# Redesigning a nanobody interface on an aminoglycoside phosphotransferase

The target is an aminoglycoside phosphotransferase from Streptomyces, a member of an enzyme family that inactivates aminoglycoside antibiotics; the chain shown may be only one domain. The binder is a nanobody, a single antibody domain that grips its target mainly through three loops, CDR1 to CDR3. Every structure here, and every gain, loss or tie, is a computed estimate and not a laboratory measurement.

Target sequence: MALPRPAEEERVALCEWLTANGIDPNTVPLHSELSIVDGVIRFEQYILTDDGHKQVDPEHRDTAWTRNATAPCTVAPPAELNIATT

Starting nanobody sequence: QVQLVESGGGLVQAGGSLRLSCAASGITVSPYYMAWYRQDPGKQRALVARILSFGTTYYDDSVKGRFTISRDNAKNTVHLQMNSLKPEDTAVYYCNALLFLMGEEYWGQGTQVTVSS

A model of the two together, with the target as the first chain:
Amino acid sequence: MALPRPAEEERVALCEWLTANGIDPNTVPLHSELSIVDGVIRFEQYILTDDGHKQVDPEHRDTAWTRNATAPCTVAPPAELNIATT
Amino acid sequence: QVQLVESGGGLVQAGGSLRLSCAASGITVSPYYMAWYRQDPGKQRALVARILSFGTTYYDDSVKGRFTISRDNAKNTVHLQMNSLKPEDTAVYYCNALLFLMGEEYWGQGTQVTVSS
């Protein structure tokens, strides 16, 4: 039985994989779910202000706005990331 | 241990140029948004320039056309080319690294820029 990987190693692998596929890792929410469907990465993406900060709901400033986004999967994820693929 | 180390500050006459450098260790800068902030006495740090992971840049209106932020991911550095300097550019300048995905923000110790008339 394999032990869980340390969070730091997993986050580095995730950032590298997103970057390799042209996805800015800084726009992907920490808890978001990523999937690959027919060679396309599906992910949630923060909407940024002009100065590169997360756009927040002015009535609930701890809530950042996001959109659904896609990118072609040109580099396969390493197995340890457990990305759902169909 | 993450470290951001600024260099290239100093005293320069108005109209002159400086090139600030920020060398990172303990992180690989490539997924980070990198930025330069300035701090005036008694004020909060203010954004001067930011460069996103894939090279998109943002500048405060007061420095547009005079300052250029750049990154060199292979050397793990970020730079601020400061041209046509004015006395009002005098401040402590800080390097900043930001990665929302991991909730990480890092700051350098700052480098003084002084522009004399």

Residue numbers run sequentially along each chain and do not follow an antibody numbering scheme.

## The site and the starting interface

The target offers a mixed surface. Helical residues Arg11, Val12, Leu14 and Cys15 lie beside a patch formed by Asp24, Pro25 and Asn26. A loop carrying Leu48, Asp50, Asp51, Gly52 and His53 adds polar and acidic character.

In the starting nanobody, CDR1 contributes Pro31, against target Cys15 and Pro25, and Tyr33, which hydrogen-bonds to Asp24. In CDR2, Phe54 covers Thr19, Gly22, Ile23 and Asp24, while Arg50 and Tyr58 face the Asp51 region. In CDR3, Phe100 and Leu101 supply nonpolar surface, and Glu104 forms a salt bridge with target Arg11.

Each design below changes the working design, meaning the best one so far by prediction. A design predicted to bind better takes its place; otherwise the working design stands.

## Y33Q

The mutation replaces Tyr33 in CDR1. The tyrosine hydrogen-bonds to target Asp24 and lies against Asp24, Asn26, Leu48 and Gly52. In the Y33Q variant, binding to the target is predicted to be weaker than that of the working design, which is kept. The model gives no reliable placement for Gln33. Glutamine is polar but has no aromatic ring, so the likely cost is the broad surface that tyrosine lays across several target residues.

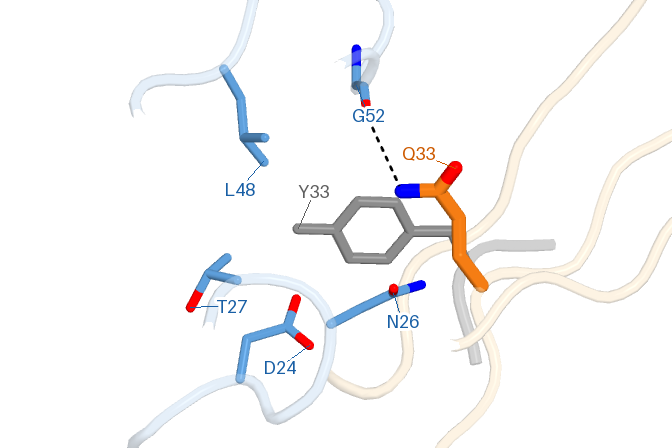
Close-up of Y33Q, with the old side chain in gray, the new one in orange and target residues Asp24, Asn26, Thr27, Leu48 and Gly52 in blue. The close-ups each come from a single predicted structure, whose polar contacts are dashed; the description keeps to bonds found in a majority of the models.

## P31I, L98D and L99N

Pro31 in CDR1 touches target Cys15 and Pro25. In CDR3, Leu98 makes a backbone hydrogen bond to target Asn26, and Leu99 packs against the same residue. Introduced together, P31I, L98D and L99N give a predicted affinity that is improved, and all three are carried forward. Ile31 now meets Val12 and Cys15, and its backbone hydrogen-bonds to Asn26; Asp98 and Asn99 make only slight contacts. A plausible reason is that isoleucine suits the nonpolar side of the helix, though the three mutations cannot be credited separately.

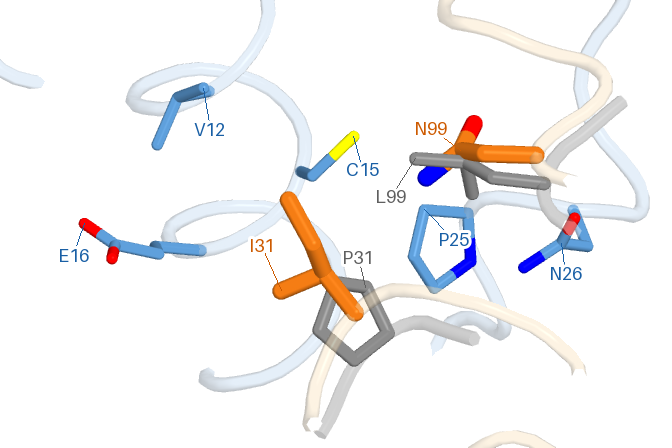
Close-up of P31I and L99N beside target residues Val12, Cys15, Glu16, Pro25 and Asn26.

## I31K, S53R and Y58N

Ile31 sits on target Val12 and Cys15. Ser53, in CDR2, hydrogen-bonds to target Asp24 and Asn26, and Tyr58, also in CDR2, rests on Asp51. Consider I31K, S53R and Y58N as a set: they are predicted to hurt binding badly, and the working design is unchanged. None of the three new side chains is placed with confidence. One likely contributor is Lys31, which puts a charge where a nonpolar side chain met Val12 and Cys15.

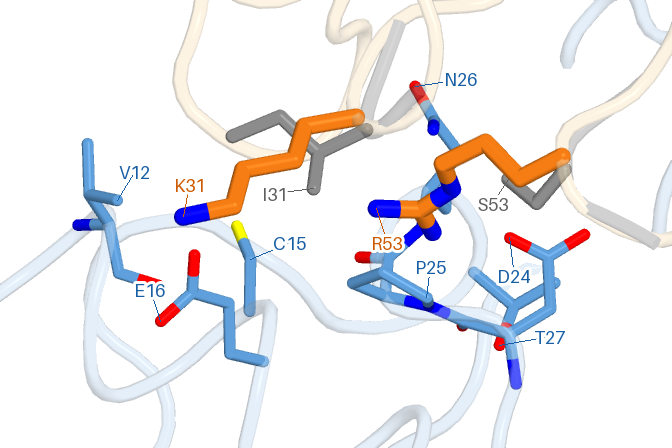
S53R and I31K laid onto the earlier design's pose, with target residues Val12, Cys15, Glu16, Asp24, Pro25, Asn26 and Thr27.

## S53E, Y58F and G103R

These mutations start from the same Ser53 and Tyr58 contacts and add a change at Gly103, a CDR3 residue that only grazes target Leu30. S53E, Y58F and G103R versus the working design: much weaker, by prediction, so none is kept. The positions of all three new residues remain uncertain. Glu53 would bring a negative charge toward target Asp24, and that repulsion may be part of the problem; the shares of the other two are unknown.

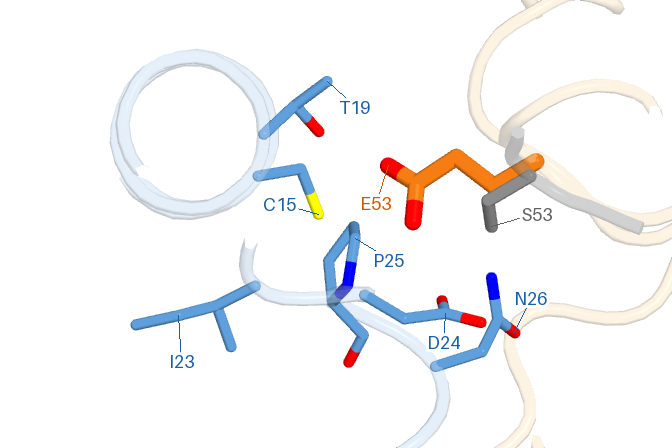
S53E laid onto the earlier design's pose, with target residues Cys15, Thr19, Ile23, Asp24, Pro25 and Asn26.

## S53V and D98N

Ser53 still hydrogen-bonds to target Asp24 and Asn26, while Asp98 makes a slight contact with Asn26. The effect of S53V and D98N on target engagement is predicted to be an improvement relative to the working design, and both mutations are carried forward. Val53 gives up the serine's hydrogen bonds and instead lies against Asp24 and Pro25; Asn98 touches Asn26 as lightly as before. Valine's nonpolar side chain probably suits Pro25, but the pair leaves open how much Asn98 contributes.

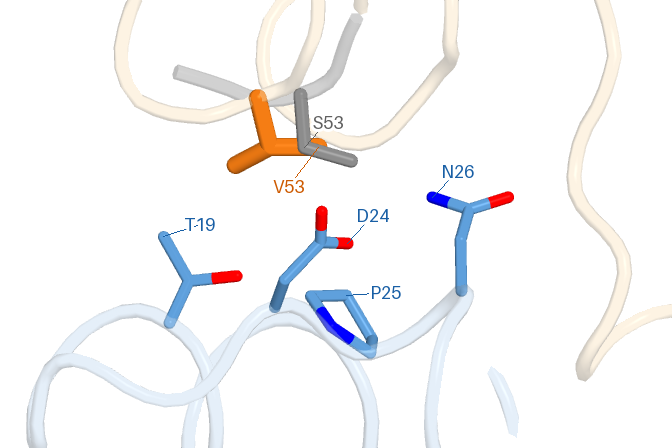
Close-up of S53V beside target residues Thr19, Asp24, Pro25 and Asn26.

## Y32E

Tyr32 lies in CDR1, next to Tyr33, and makes only a marginal contact with target Asn26. The Y32E variant's predicted binding to the target falls far below that of the working design, which stays in place. Glu32 has no dependable modelled position. So slight a contact does not explain so large a loss, and the cause stays open.

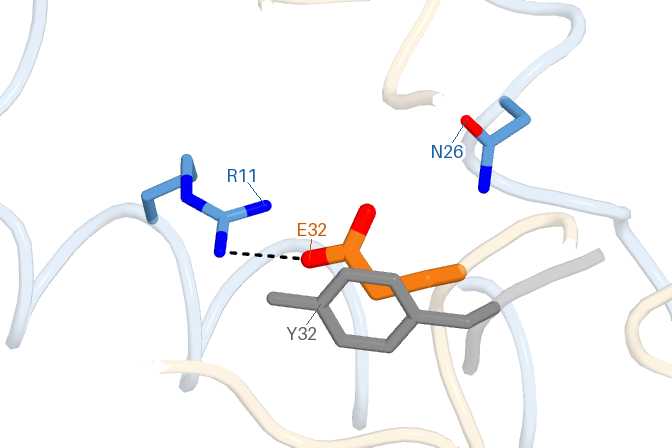
Close-up of Y32E beside target residues Arg11 and Asn26.

## Y33M, V53P and F100W

Tyr33 keeps its hydrogen bond to target Asp24, and Val53 touches Asp24 and Pro25. Phe100, in CDR3, packs against target Asn26 and Lys54 and makes a backbone hydrogen bond to Asn26. In the variant carrying Y33M, V53P and F100W, binding is predicted to be far weaker than that of the working design, and the mutations are dropped. No new contacts can be read with confidence. Methionine cannot replace the tyrosine's hydrogen bond to Asp24, which may account for some of the loss; the proline and tryptophan effects are not isolated.

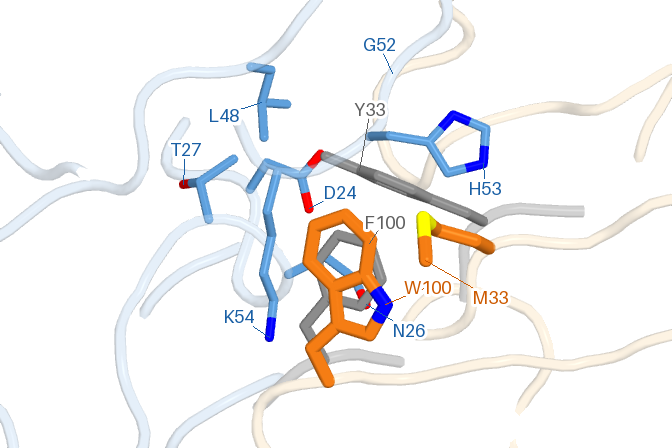
Close-up of F100W and Y33M beside target residues Asp24, Asn26, Thr27, Leu48, Gly52, His53 and Lys54.

## I31E and N99S

Ile31 now packs on target Cys15 and keeps its backbone hydrogen bond to Asn26. Asn99 lightly touches both of those target residues. Introduced into the binder, I31E and N99S give a predicted affinity that is severely compromised, so Ile31 and Asn99 remain. Neither replacement settles into a trustworthy position. Glutamate, like lysine in an earlier set, puts a charge in place of isoleucine's nonpolar contact, a likely though unproven source of the loss.

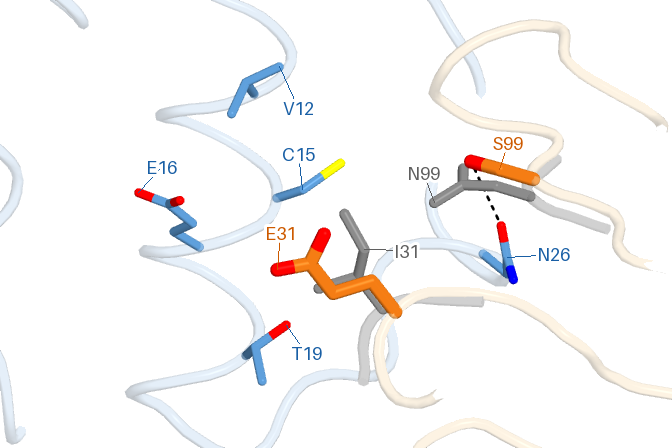
Close-up of I31E and N99S beside target residues Val12, Cys15, Glu16, Thr19 and Asn26.

## I31M, Y33H and F54R

Here Ile31 and Tyr33 change along with Phe54, the CDR2 residue that covers target Thr19, Gly22, Ile23 and Asp24. Taken together, I31M, Y33H and F54R are predicted to hurt binding greatly, and the working design stands. The modelled contacts of the new residues are too uncertain to interpret. Arginine lacks phenylalanine's nonpolar ring, so poorer cover of Ile23 is one possible cause among the three changes.

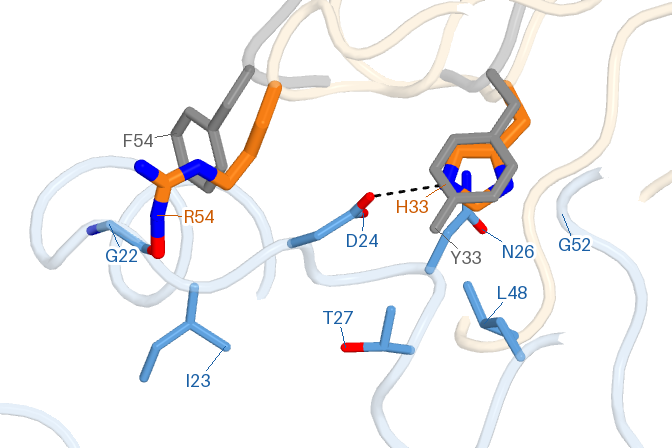
Close-up of Y33H and F54R beside target residues Gly22, Ile23, Asp24, Asn26, Thr27, Leu48 and Gly52.

## F54K and F100D

Both mutations replace aromatic residues: Phe54, over target Thr19 through Asp24, and Phe100, against Asn26 and Lys54. F54K and F100D versus the working design: far weaker in the prediction, and neither is retained. Neither Lys54 nor Asp100 of the binder has a clear modelled placement. The likely reason is that two nonpolar, aromatic surfaces disappear at once, although the pair does not show which matters more.

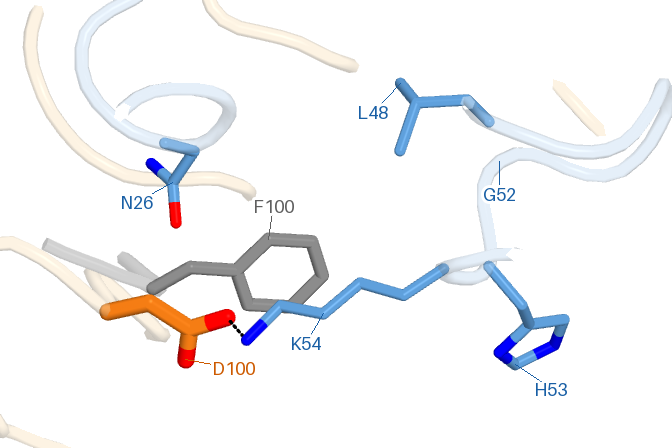
Close-up of F100D beside target residues Asn26, Leu48, Gly52, His53 and Lys54.

## Y58R and N99Y

Tyr58 packs on target Asp51, and Asn99 makes slight contacts with Cys15 and Asn26. The computed effect of Y58R and N99Y on target engagement is a large reduction relative to the working design, which is retained. The new side chains cannot be located reliably. Arginine's positive charge might be expected to suit Asp51, so the old contacts alone do not explain this result; the bulk of Tyr99 is one possible factor.

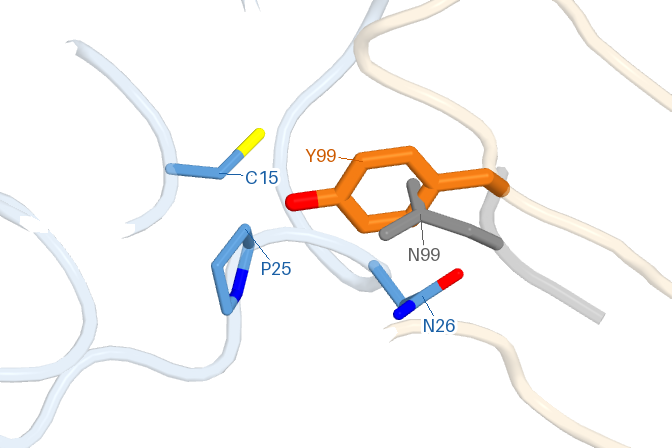
Close-up of N99Y beside target residues Cys15, Pro25 and Asn26.

## L101W

Leu101, in CDR3, packs against target Leu14, Cys15, Pro25 and Leu30. The L101W variant's predicted binding greatly underperforms that of the working design, so the leucine stays. Trp101 is modelled touching more of the target: Arg11, Leu14, Cys15, Val28, Pro29 and Leu30. Elsewhere, however, Tyr33 loses Leu48 and Val53 loses Pro25. The larger side chain may be forcing its neighbors out of place, a reminder that more contact at one position need not mean a better interface.

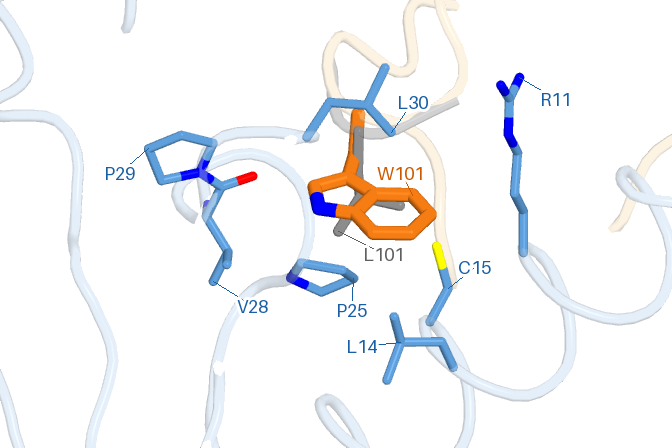
Close-up of L101W beside target residues Arg11, Leu14, Cys15, Pro25, Val28, Pro29 and Leu30.

## Y33W

This mutation exchanges one aromatic residue for another at Tyr33, which hydrogen-bonds to target Asp24 and packs on Asp24, Asn26, Leu48 and Gly52. In the Y33W variant, binding is predicted to be about on par with that of the working design, and tyrosine is kept. Trp33 retains the hydrogen bond to Asp24 and the packing on Asp24, Asn26 and Leu48, losing only Gly52. Keeping both an aromatic ring and the polar contact probably explains the tie.

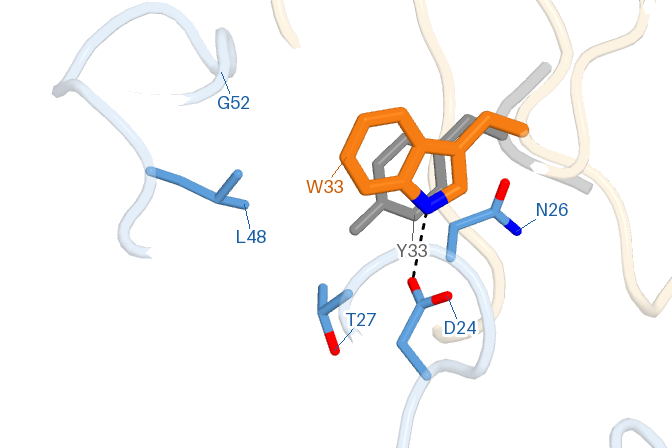
Close-up of Y33W beside target residues Asp24, Asn26, Thr27, Leu48 and Gly52.

## F54H, Y58R and F100L

Phe54 covers target Thr19, Gly22, Ile23 and Asp24; Tyr58 packs on Asp51; Phe100 meets Asn26 and Lys54. Introduced together, F54H, Y58R and F100L give a predicted affinity that is heavily compromised, and the working design is unchanged. The model offers no firm contacts for the replacements. Histidine is smaller and more polar than phenylalanine, and leucine has no ring, so weaker packing at both sites is a reasonable but untested explanation.

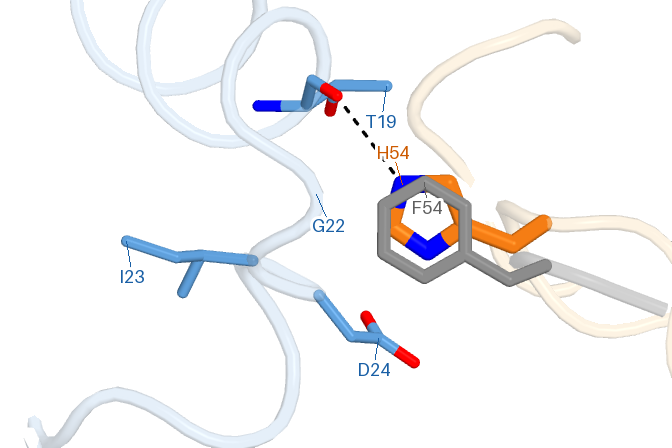
Close-up of F54H beside target residues Thr19, Gly22, Ile23 and Asp24.

## Y33R and L101W

Tyr33 and Leu101 change together, one leaving its hydrogen bond to target Asp24, the other its packing on Leu14, Cys15, Pro25 and Leu30. The combination of Y33R and L101W is predicted to hurt binding severely, and neither mutation is adopted. Both new side chains lack a confident position. Since L101W alone is also predicted to cause a large loss, the tryptophan may account for much of this one; what Arg33 adds cannot be told.

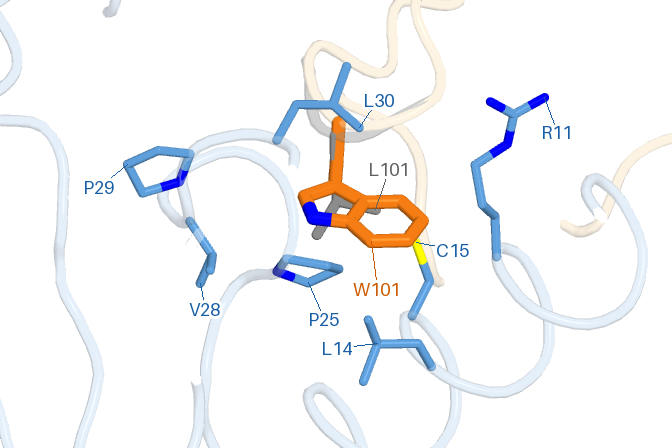
Close-up of L101W beside target residues Arg11, Leu14, Cys15, Pro25, Val28, Pro29 and Leu30.

## G103E

Gly103, in CDR3, has no steady contact with the target in the working design. G103E versus the working design: stronger, by prediction, and the mutation is carried forward. Glu103 forms a salt bridge with target Arg5 and packs on Leu30. Opposite charges meeting at a previously idle position are the likely reason, and because this mutation stands alone, the predicted gain belongs to it.

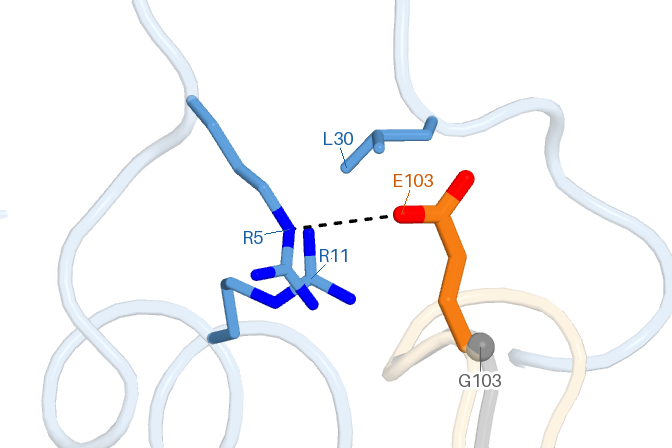
Close-up of G103E beside target residues Arg5, Arg11 and Leu30.

## L52Y, Y58F and L101I

In CDR2, Leu52 grazes target Gly52 and Tyr58 packs on Asp51. Leu101 now makes a backbone hydrogen bond to Arg11 besides packing on Leu14, Cys15, Pro25 and Leu30. The effect of L52Y, Y58F and L101I on target engagement is predicted to be a large reduction relative to the working design, which stays. Tyr52 gains side-chain hydrogen bonds to the backbone of Asp50 and Gly52, and Phe58 packs on Asp50 and Asp51. Ile101, though, loses the hydrogen bond to Arg11 and the contact with Leu30. Those losses may outweigh the gains, but the mutations are not separated.

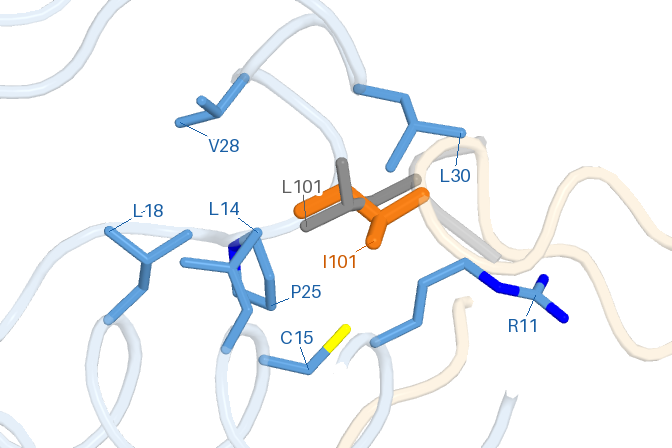
Close-up of L101I beside target residues Arg11, Leu14, Cys15, Leu18, Pro25, Val28 and Leu30.

## Y58R, N98S and E104R

Tyr58 packs on target Asp51, Asn98 lightly touches Asn26, and Glu104 now sits close to Glu8, a residue of like charge. The predicted binding of the variant with Y58R, N98S and E104R underperforms that of the working design, and the mutations are set aside. Arg58 hydrogen-bonds to the backbone of Asp50 and packs on that residue, Ser98 still makes only a slight contact, and Arg104 forms a salt bridge with Glu8. These contacts look favorable, so they do not explain the loss.

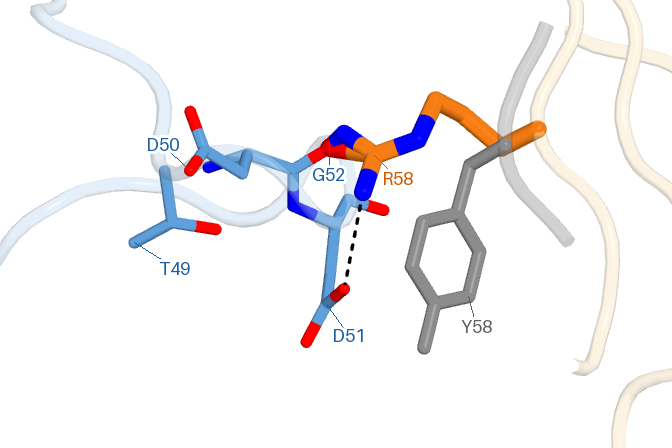
Close-up of Y58R beside target residues Thr49, Asp50, Asp51 and Gly52.

## Y33H and N99S

Tyr33 hydrogen-bonds to target Asp24 and packs on Asp24, Asn26 and Leu48, while Asn99 slightly touches Cys15 and Asn26. In the variant with Y33H and N99S, binding is predicted to be far weaker than that of the working design, which keeps both original residues. His33 preserves the hydrogen bond to Asp24 but no longer packs on Leu48; Ser99 gains a hydrogen bond to Asn26. Histidine's smaller ring may provide too little surface, though the share due to Ser99 is unknown.

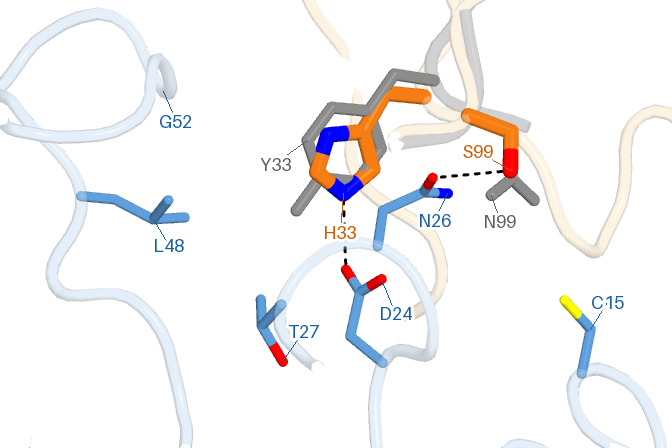
Close-up of Y33H and N99S beside target residues Cys15, Asp24, Asn26, Thr27, Leu48 and Gly52.

## The final design

The best design overall is the one completed by G103E. It differs from the starting nanobody by P31I, S53V, L98N, L99N and G103E, and its binding is predicted to be far stronger. Its modelled interface carries moderate confidence.

Final nanobody sequence: QVQLVESGGGLVQAGGSLRLSCAASGITVSIYYMAWYRQDPGKQRALVARILVFGTTYYDDSVKGRFTISRDNAKNTVHLQMNSLKPEDTAVYYCNANNFLMEEEYWGQGTQVTVSS

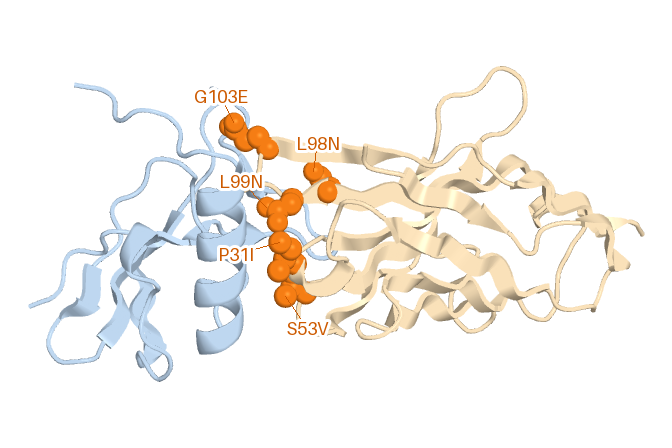
The whole final complex, with the target in pale blue, the binder in pale orange and the side chains that differ from the start as orange spheres.

## What this target wants from a binder

The predictions favor an aromatic residue at binder position 33 that also hydrogen-bonds to target Asp24. Tyrosine and tryptophan are near equals, and glutamine alone is weaker. Methionine, histidine and arginine appear only in losing combinations.

Around the target's Cys15 and Pro25, nonpolar side chains of the right size fare best: isoleucine at 31, valine at 53 and leucine at 101. Charge at 31 or 53 occurs only in losing sets, as do methionine at 31 and proline at 53. At 101, tryptophan is costly even alone, while isoleucine fails in company.

Phenylalanine is favored at 54, over Thr19 to Asp24, and at 100, against Asn26 and Lys54. Every replacement tried at either position loses, always alongside other changes. Tyrosine at 58 follows the same pattern. Tyr32 also deserves protection, since glutamate there is predicted to be very damaging for reasons the contacts do not reveal.

Near target Asn26, asparagine at 98 and 99 belongs to the best design, but its separate value is untested. The clearest electrostatic lesson is at 103, where glutamate meets target Arg5; arginine there appears only in a losing set. The closeness of Glu104 to target Glu8 looks like a flaw, yet the one set that reverses that charge is predicted to bind less well. Overall, the predictions favor keeping the aromatic and nonpolar core, adding charge only where an opposite partner waits, and testing mutations singly before trusting an explanation.